# Reshaping an antibody Fv against a fibronectin type-II domain

The starting design was an antibody Fv that rested its heavy-chain CDR-H3 on an aromatic patch of a fibronectin type-II domain-containing protein from Cyprinodontoidei fishes.

Starting design: VH: QVQLQQSGPELVRPGASVKMSCKASGYTSTTYGMHWVKQRPGQALEWIGMIDTSDGDTTLNQKFRGKATLNVDKSSNTAYMQLSSLTSEDSAVYYCARYQPMKTYWGQGTTLTVSS VL: DIQMTQSPASLSASVGETVTITCRASENIGSSLTWYQQKQGKSPQLLVYNANRLAEGVPSRFSGSGSGTQFSLKINSLQPEDFGGYFCQHYWEGLITFGGGTKLEVK

Target, possibly just one domain of the protein: EIRWTTYLITTTFFLLFFIHFSELYTIEGNAAGRPCMFPFFYENQWYSSCTLIDSINNQHWCSVETKFEHQTWGFCPTNSEY

Predicted structure:
């Protein structure tokens, strides 16, 4: 009985952990096809998700590098962002 | 808004070195990449390189290796470029530029004239 | 290294005409192509990013198209203020490559 509960808890935790590490792939931008890097640092703030900051077309975007070192970014897919 | 203010025009002799500056202002992070670009009169733009203002890490176009040296002073939010062993081929307008998503900021340019 | 070949180098046209400028990349660059306008004595101004998206404040008579290796900038119904220089640019991993430029002159 404890053995089955332990396997269920371990399996659930692994699935939740695996879901938490699912990658969100950019479209267009100058890094199209590379996954978003979360968290990323931009303009003195950390972001854990795609952002509208400085967006001129109201599309969400993300950095593909932790500190935006090479100014490499892409748009986030709209359906997976909301 | 980000503004990039470059240093004034330079007139120098062949063989000398010159150092020009690009000061960033506005409500912006001091951690960003600063690009440098050359344009001779009537000619295309040439990318010189980029410096990461957070740690001074640089990436140079191989054409400018040994010619250009990029530096940054984080306390003043100012990037610098030094050009060495100047020749008439170095006479150009030099721009600094900062790239952001969907937008690019350019300095006004620094004119360098190398003449005897 | 990726090279950008821009054509034509020079173009004469009249106000009201439609013109097209092209850039060719030596490799597939997807949509990572930017167009700039540069008036004489001025720094470049962003026109189009991601091959076909207009920058803020750019008139709708400008349009970009293409993907992969072939890209175009089209200017419909030229206005007097449209004469000047035009450049394409590719950006990859912090590296920048410019096209050779096009000088658009009034006929």

Numbering is sequential along each chain. Binder residues are marked HC (heavy chain) or LC (light chain), and unmarked residues are the target's. All structures and effects on binding came from computer modelling, and none was measured.

At the centre, HC P101 and M102 together covered the target's Y42, I56, W61, F68, W73 and F75. On one side, HC R98 formed a salt bridge with E43. On the other, LC R53 paired with E28 and LC E93 with R34, while HC H35 and LC Y91 hydrogen-bonded to Q71. Each variant was built on, and compared with, the best design so far: the incumbent.

## 1. HC T28R/G33A/M102Q and LC E93N

HC T28 had grazed E43 and N44, and HC G33 had grazed Q71. HC M102 had lain against I56 and the aromatic patch, and LC E93 had paired with R34. Predicted affinity was lower, and the starting design stayed. The variant could not be placed reliably on the target. A polar glutamine may suit that hydrophobic surface poorly, but no mutation was tested alone.

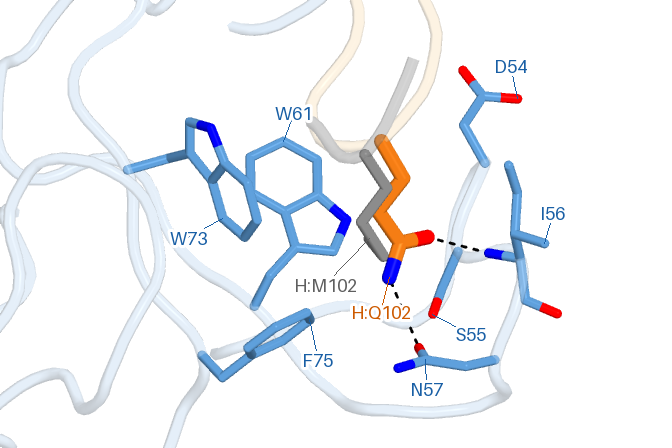
HC M102Q is shown near I56, W61, W73 and F75, with the old side chain gray, the new one orange and target residues blue. Only one of the repeated predictions is pictured each time, with dashes for its possible hydrogen bonds; the text goes by what most predictions agree on, which may be fewer bonds.

## 2. LC A55G

This CDR-L2 alanine had made only glancing contact with I56. Removing its methyl group was predicted to improve binding, and the variant became the incumbent. Glycine remained just as peripheral. Elsewhere, HC Y27 came against E43, while HC S29 lost its backbone hydrogen bond to that residue. These contacts do not readily explain the gain.

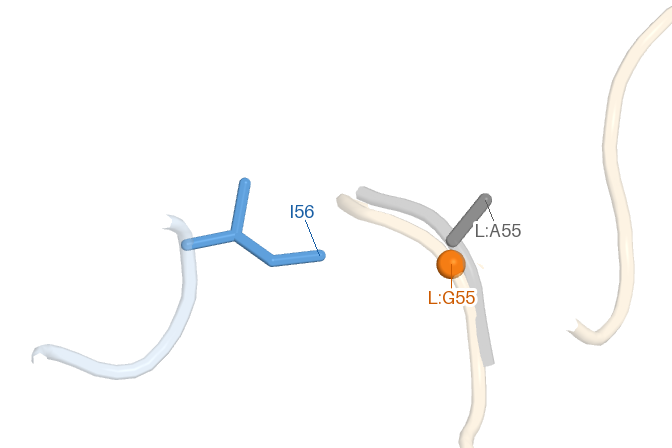
LC A55G is shown beside the target's I56.

## 3. LC S31T

LC S31, in CDR-L1, had no lasting contact with the target. With threonine, predicted affinity increased, and the mutation was kept. The new residue brushed E28 and G29, and LC S32 settled against N30. LC N50 gave up packing against G29 and gained a hydrogen bond to E28. The added methyl may have adjusted how the light chain met this target loop.

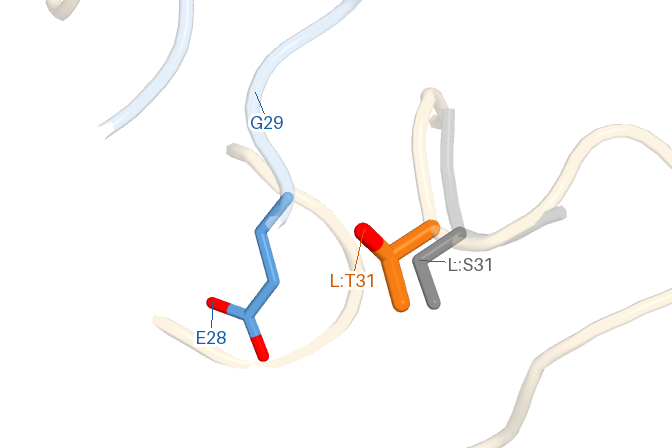
LC S31T is shown with the target's E28 and G29.

## 4. HC Q100H

HC Q100, in CDR-H3, had hydrogen-bonded to E43. Predicted affinity fell sharply with histidine, which was discarded. The ring lay against Y42 and hydrogen-bonded to it, while HC P101 lost Y42 and HC H35 lost its bond to Q71. Histidine may have unseated the loop, at a cost that a new salt bridge from HC K103 to D54 could not repay.

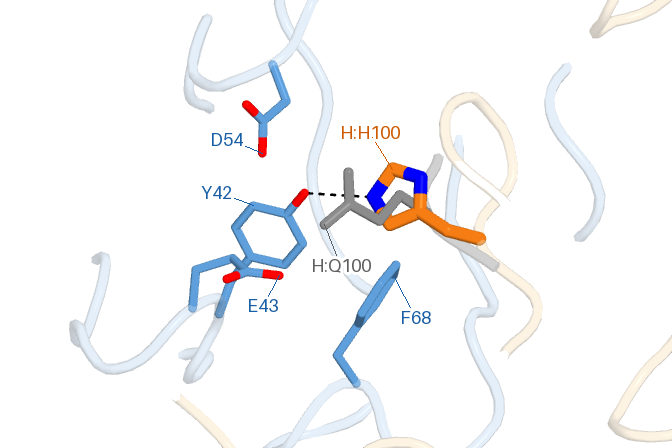
HC Q100H is shown among Y42, E43, D54 and F68.

## 5. HC T31Y/P101W and LC N50H/E93Y

HC T31 had touched F41, and HC P101 had nestled among Y42, W61, F68 and W73. LC N50 had bonded to E28 and the G29 backbone, and LC E93 to R34. The combination was predicted to impair binding severely and was dropped. No dependable arrangement of the complex emerged. Each replacement brought a bulky ring, so crowding is plausible, particularly where proline had been.

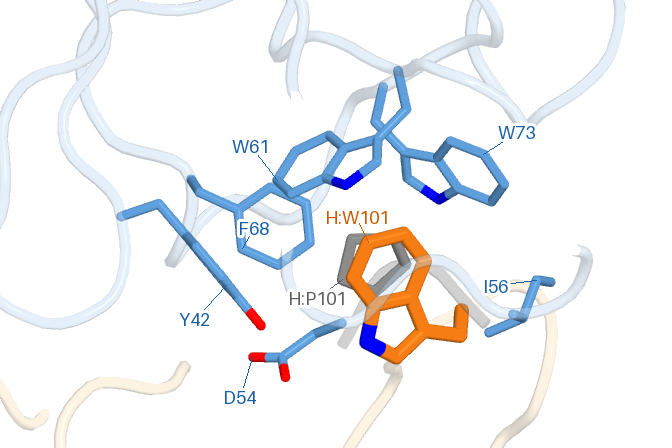
HC P101W is shown among Y42, W61, F68 and W73.

## 6. LC S32Q

This small CDR-L1 residue had rested against N30. Glutamine gave a much lower predicted affinity, so the incumbent stood. The model could not settle on how the variant bound. Since nothing else had been mutated, the space beside N30 may simply be too tight for a long side chain.

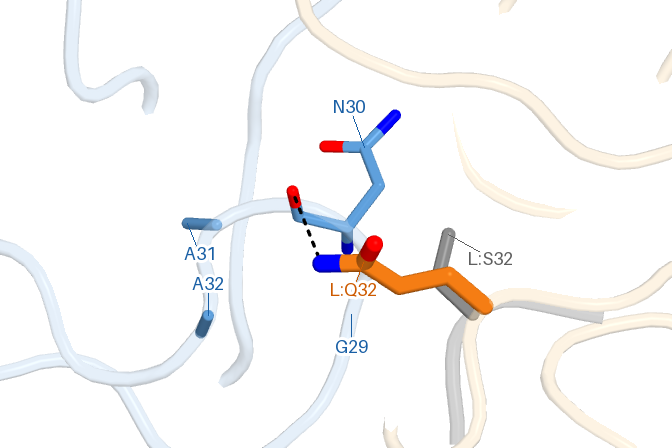
LC S32Q is shown beside the target's G29, N30, A31 and A32.

## 7. HC Q100I

Here the glutamine that bonded to E43 became a branched hydrocarbon. Predicted affinity was essentially unchanged, and the mutation was not adopted. Isoleucine leaned on D54, and LC N50 traded its E28 bond for packing against G29. Glutamine's hydrogen bond thus seemed dispensable, which suggests that histidine's problem had been its fit.

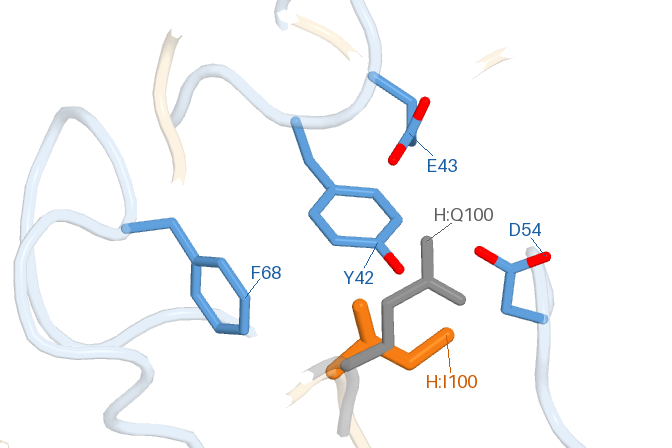
HC Q100I is shown with Y42, E43, D54 and F68.

## 8. LC G94A

This CDR-L3 glycine had lightly touched H70. Adding a methyl group decreased predicted affinity, and glycine was retained. Alanine reached Q71, but LC Y91 lost its hydrogen bonds to Q71 and the H70 backbone. HC S54 gained a bond to K67, while HC D52 came close to the like-charged E69. Even this small addition apparently shifted the binder along the target loop.

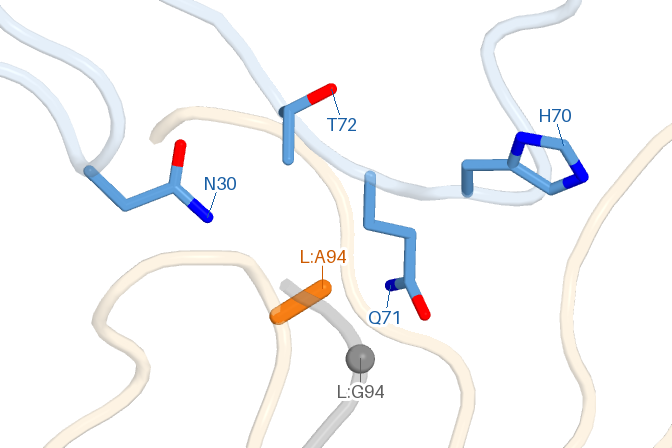
LC G94A is shown near N30, H70, Q71 and T72.

## 9. HC Q100K and LC R53Y

HC Q100 still bonded to E43. LC R53, in CDR-L2, had paired with E28, hydrogen-bonded to Q59 and lain against F75. Predicted affinity was higher for this variant, which took over as incumbent.

Lysine lay along E43 and formed a salt bridge with D54, a natural fit between acidic residues. Tyrosine kept the F75 contact and met E28 through packing and a hydrogen bond. Either mutation, or both, could have supplied the gain.

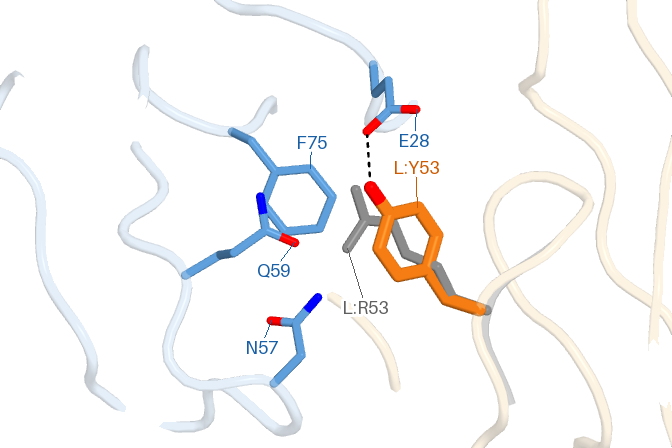
LC R53Y is shown with E28, N57, Q59 and F75.

## 10. HC M102K and LC Y49S

HC M102 had spanned S55, I56, W61, W73 and F75, and the framework residue LC Y49 had leaned on I56. Together the mutations were predicted to impair binding, and neither was kept. Serine still reached I56, but lysine left the aromatic patch for D54, where it made a backbone-to-backbone hydrogen bond. Losing methionine's hydrophobic cover is the likelier cause, though it was not isolated.

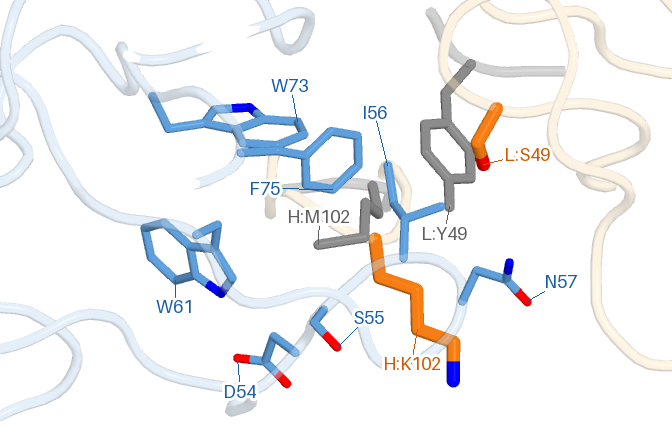
HC M102K and LC Y49S are shown with D54, I56, W61, W73 and F75.

## 11. HC T31S and LC S32A/Y91L/E93D

HC T31 had touched F41, and LC S32 had touched N30. LC Y91 had contacted N30 and hydrogen-bonded to Q71 and the H70 backbone. LC E93 had paired with R34 but also sat near the acidic E65. Predicted affinity increased, and the whole set was carried forward.

Serine and alanine preserved their predecessors' contacts. Leucine lay against Q71 and bonded to N30 through its backbone, while aspartate lost R34 and remained near E65. HC P101 gained a backbone hydrogen bond to W73. Smaller side chains may have allowed closer seating, although no single mutation can be credited.

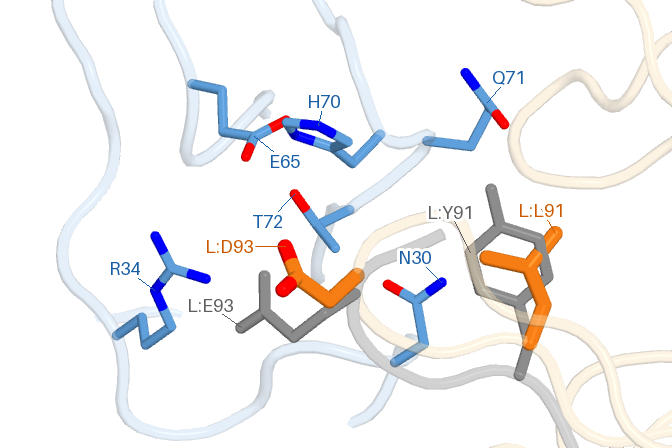
LC Y91L/E93D is shown with N30, R34, E65, H70 and Q71.

## 12. HC Y99R/P101I

HC Y99 had rested on Q71, and HC P101 had occupied the aromatic patch while bonding to W73. Predicted affinity was far lower, leaving the incumbent in place. Yet arginine hydrogen-bonded to Q71, and isoleucine kept the aromatic contacts, added D54 and made a backbone bond to Y42 instead of W73. The contacts hardly explain the loss; perhaps the loop needed proline's rigidity.

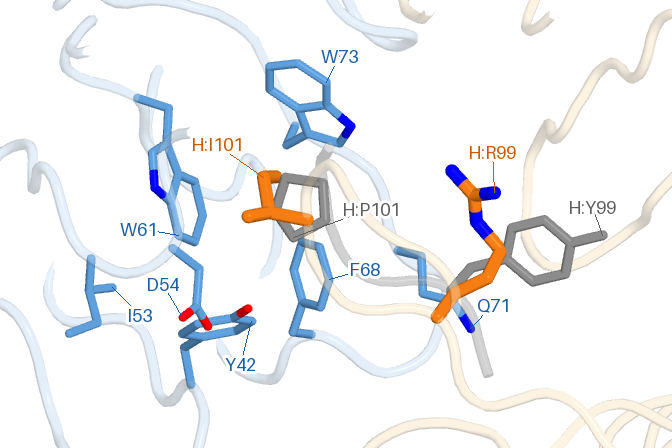
HC Y99R/P101I is shown with Y42, W61, F68, Q71 and W73.

## 13. HC S29R and LC Y53V

HC S29 had sat against E43. LC Y53 had bonded to E28 and Q59 and touched N57 and F75. This pair brought a large decrease in predicted affinity and was set aside. Its position on the target was uncertain. Valine probably lacked the reach for F75, and arginine may have been too large despite the acid nearby.

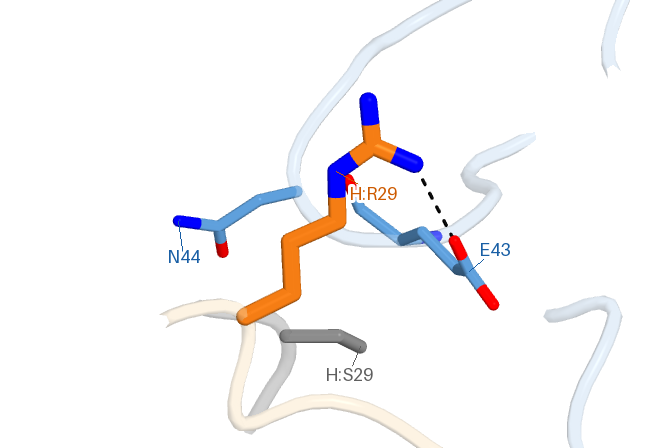
HC S29R is shown beside E43 and N44.

## 14. HC T28N/S29Y/G33N and LC Y53T

HC T28 and G33 had skimmed N44 and Q71, respectively, and HC S29 had touched E43. LC Y53 had stretched between E28 and F75. The variant was predicted to impair binding greatly and went no further.

HC N33 bonded to E69, but HC N28 made no lasting contact and HC Y29 only brushed N44. LC T53 grazed E28 and lost F75, while LC Y49 moved from I56 to W73. A short residue at LC 53 again looked costly, though the accompanying mutations cloud that inference.

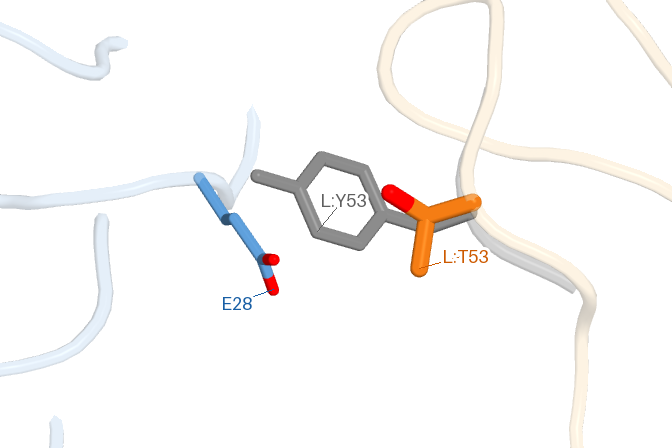
LC Y53T is shown beside E28, with the old binder laid onto the new pose.

## 15. LC E56G

This CDR-L2 glutamate had been in marginal contact with the target's I56. Glycine left predicted affinity about level, and the incumbent was retained. The contact stayed marginal, suggesting that this side chain contributed little.

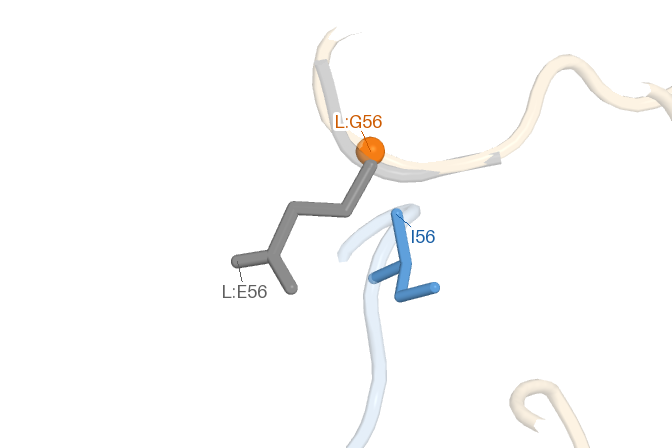
LC E56G is shown beside the target's I56.

## 16. HC Y99N/K100H/P101I and LC D93L

HC Y99 had contacted Q71, HC K100 had bridged E43 and D54, and HC P101 had filled the aromatic patch. LC D93 had sat near E65. Predicted affinity dropped steeply, and the variant was rejected. Modelling gave no trustworthy binding geometry. Histidine at HC 100 and isoleucine at HC 101 had each appeared in a poor variant, so disruption of CDR-H3 seems likely.

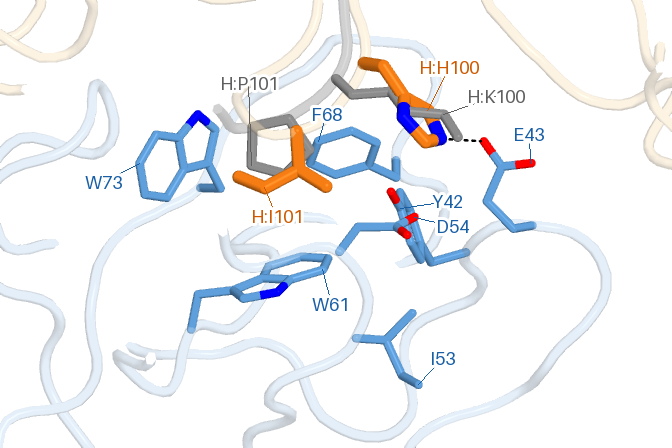
HC K100H/P101I is shown with Y42, E43, D54, W61, F68 and W73.

## 17. HC T104S and LC N52K/Y53W/W92S

Neither HC T104 nor LC N52 had steadily contacted the target. LC Y53 had engaged E28, N57, Q59 and F75, and LC W92 had grazed N30. These mutations were predicted to improve binding, and all were adopted.

Lysine formed a salt bridge with E28, while tryptophan lay against Q59 and F75. HC S104 stayed clear of the target, and LC S92 only brushed N30 and T72. LC D93 paired with R34 and no longer sat near E65. Dividing the charged and aromatic jobs between neighbours may have helped, but their effects were not separated.

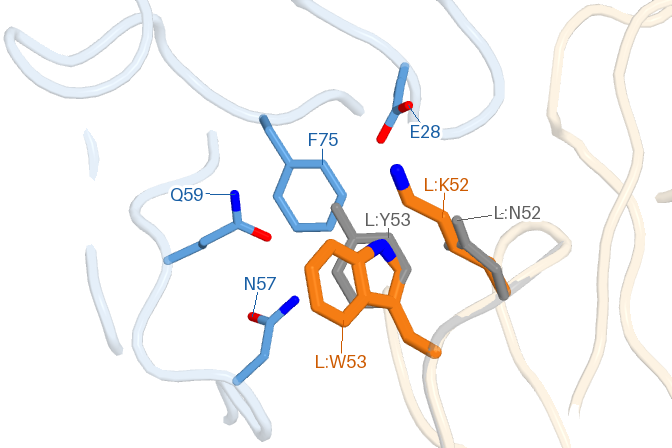
LC N52K/Y53W is shown with E28, N57, Q59 and F75.

## The resulting design and what the target favors

Variant 17 was the best overall, with a confidently modelled interface and a predicted affinity far higher than the starting design's. It carried HC T31S/Q100K/T104S and LC S31T/S32A/N52K/R53W/A55G/Y91L/W92S/E93D.

Final design: VH: QVQLQQSGPELVRPGASVKMSCKASGYTSTSYGMHWVKQRPGQALEWIGMIDTSDGDTTLNQKFRGKATLNVDKSSNTAYMQLSSLTSEDSAVYYCARYKPMKSYWGQGTTLTVSS VL: DIQMTQSPASLSASVGETVTITCRASENIGTALTWYQQKQGKSPQLLVYNAKWLGEGVPSRFSGSGSGTQFSLKINSLQPEDFGGYFCQHLSDGLITFGGGTKLEVK

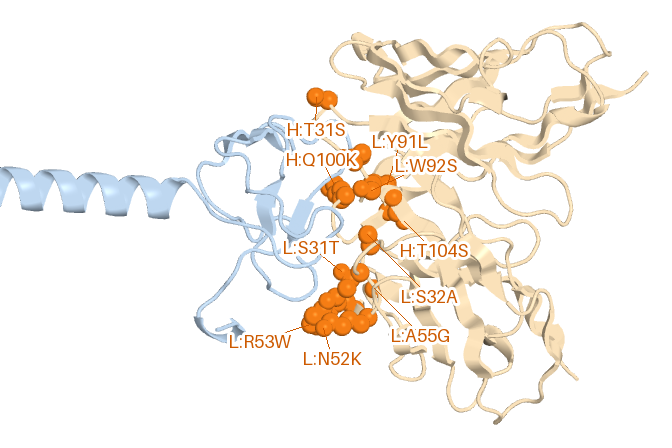
The whole final complex is shown with the target pale blue, the binder pale orange and side chains that differ from the start as orange spheres.

The predictions favor a hydrophobic CDR-H3 tip, with HC P101 and M102 covering Y42, I56, W61, F68, W73 and F75. Around it they favor complementary charges: HC R98 and K100 facing E43 and D54, LC K52 facing E28, and LC D93 facing R34. They also favor a side chain at LC 53 large enough to reach F75, such as an aromatic ring, and small residues at LC 32 and 94, beside N30 and H70. HC H35 and LC L91 hold Q71, and LC Y49 meets I56 and N57.

The clearest things to avoid, each tested alone, are histidine at HC 100, glutamine at LC 32 and alanine at LC 94. Less certainly, because the mutations came in groups, the predictions argue against replacing HC P101, putting a polar or charged residue at HC 102, enlarging HC 29, or shortening LC 53.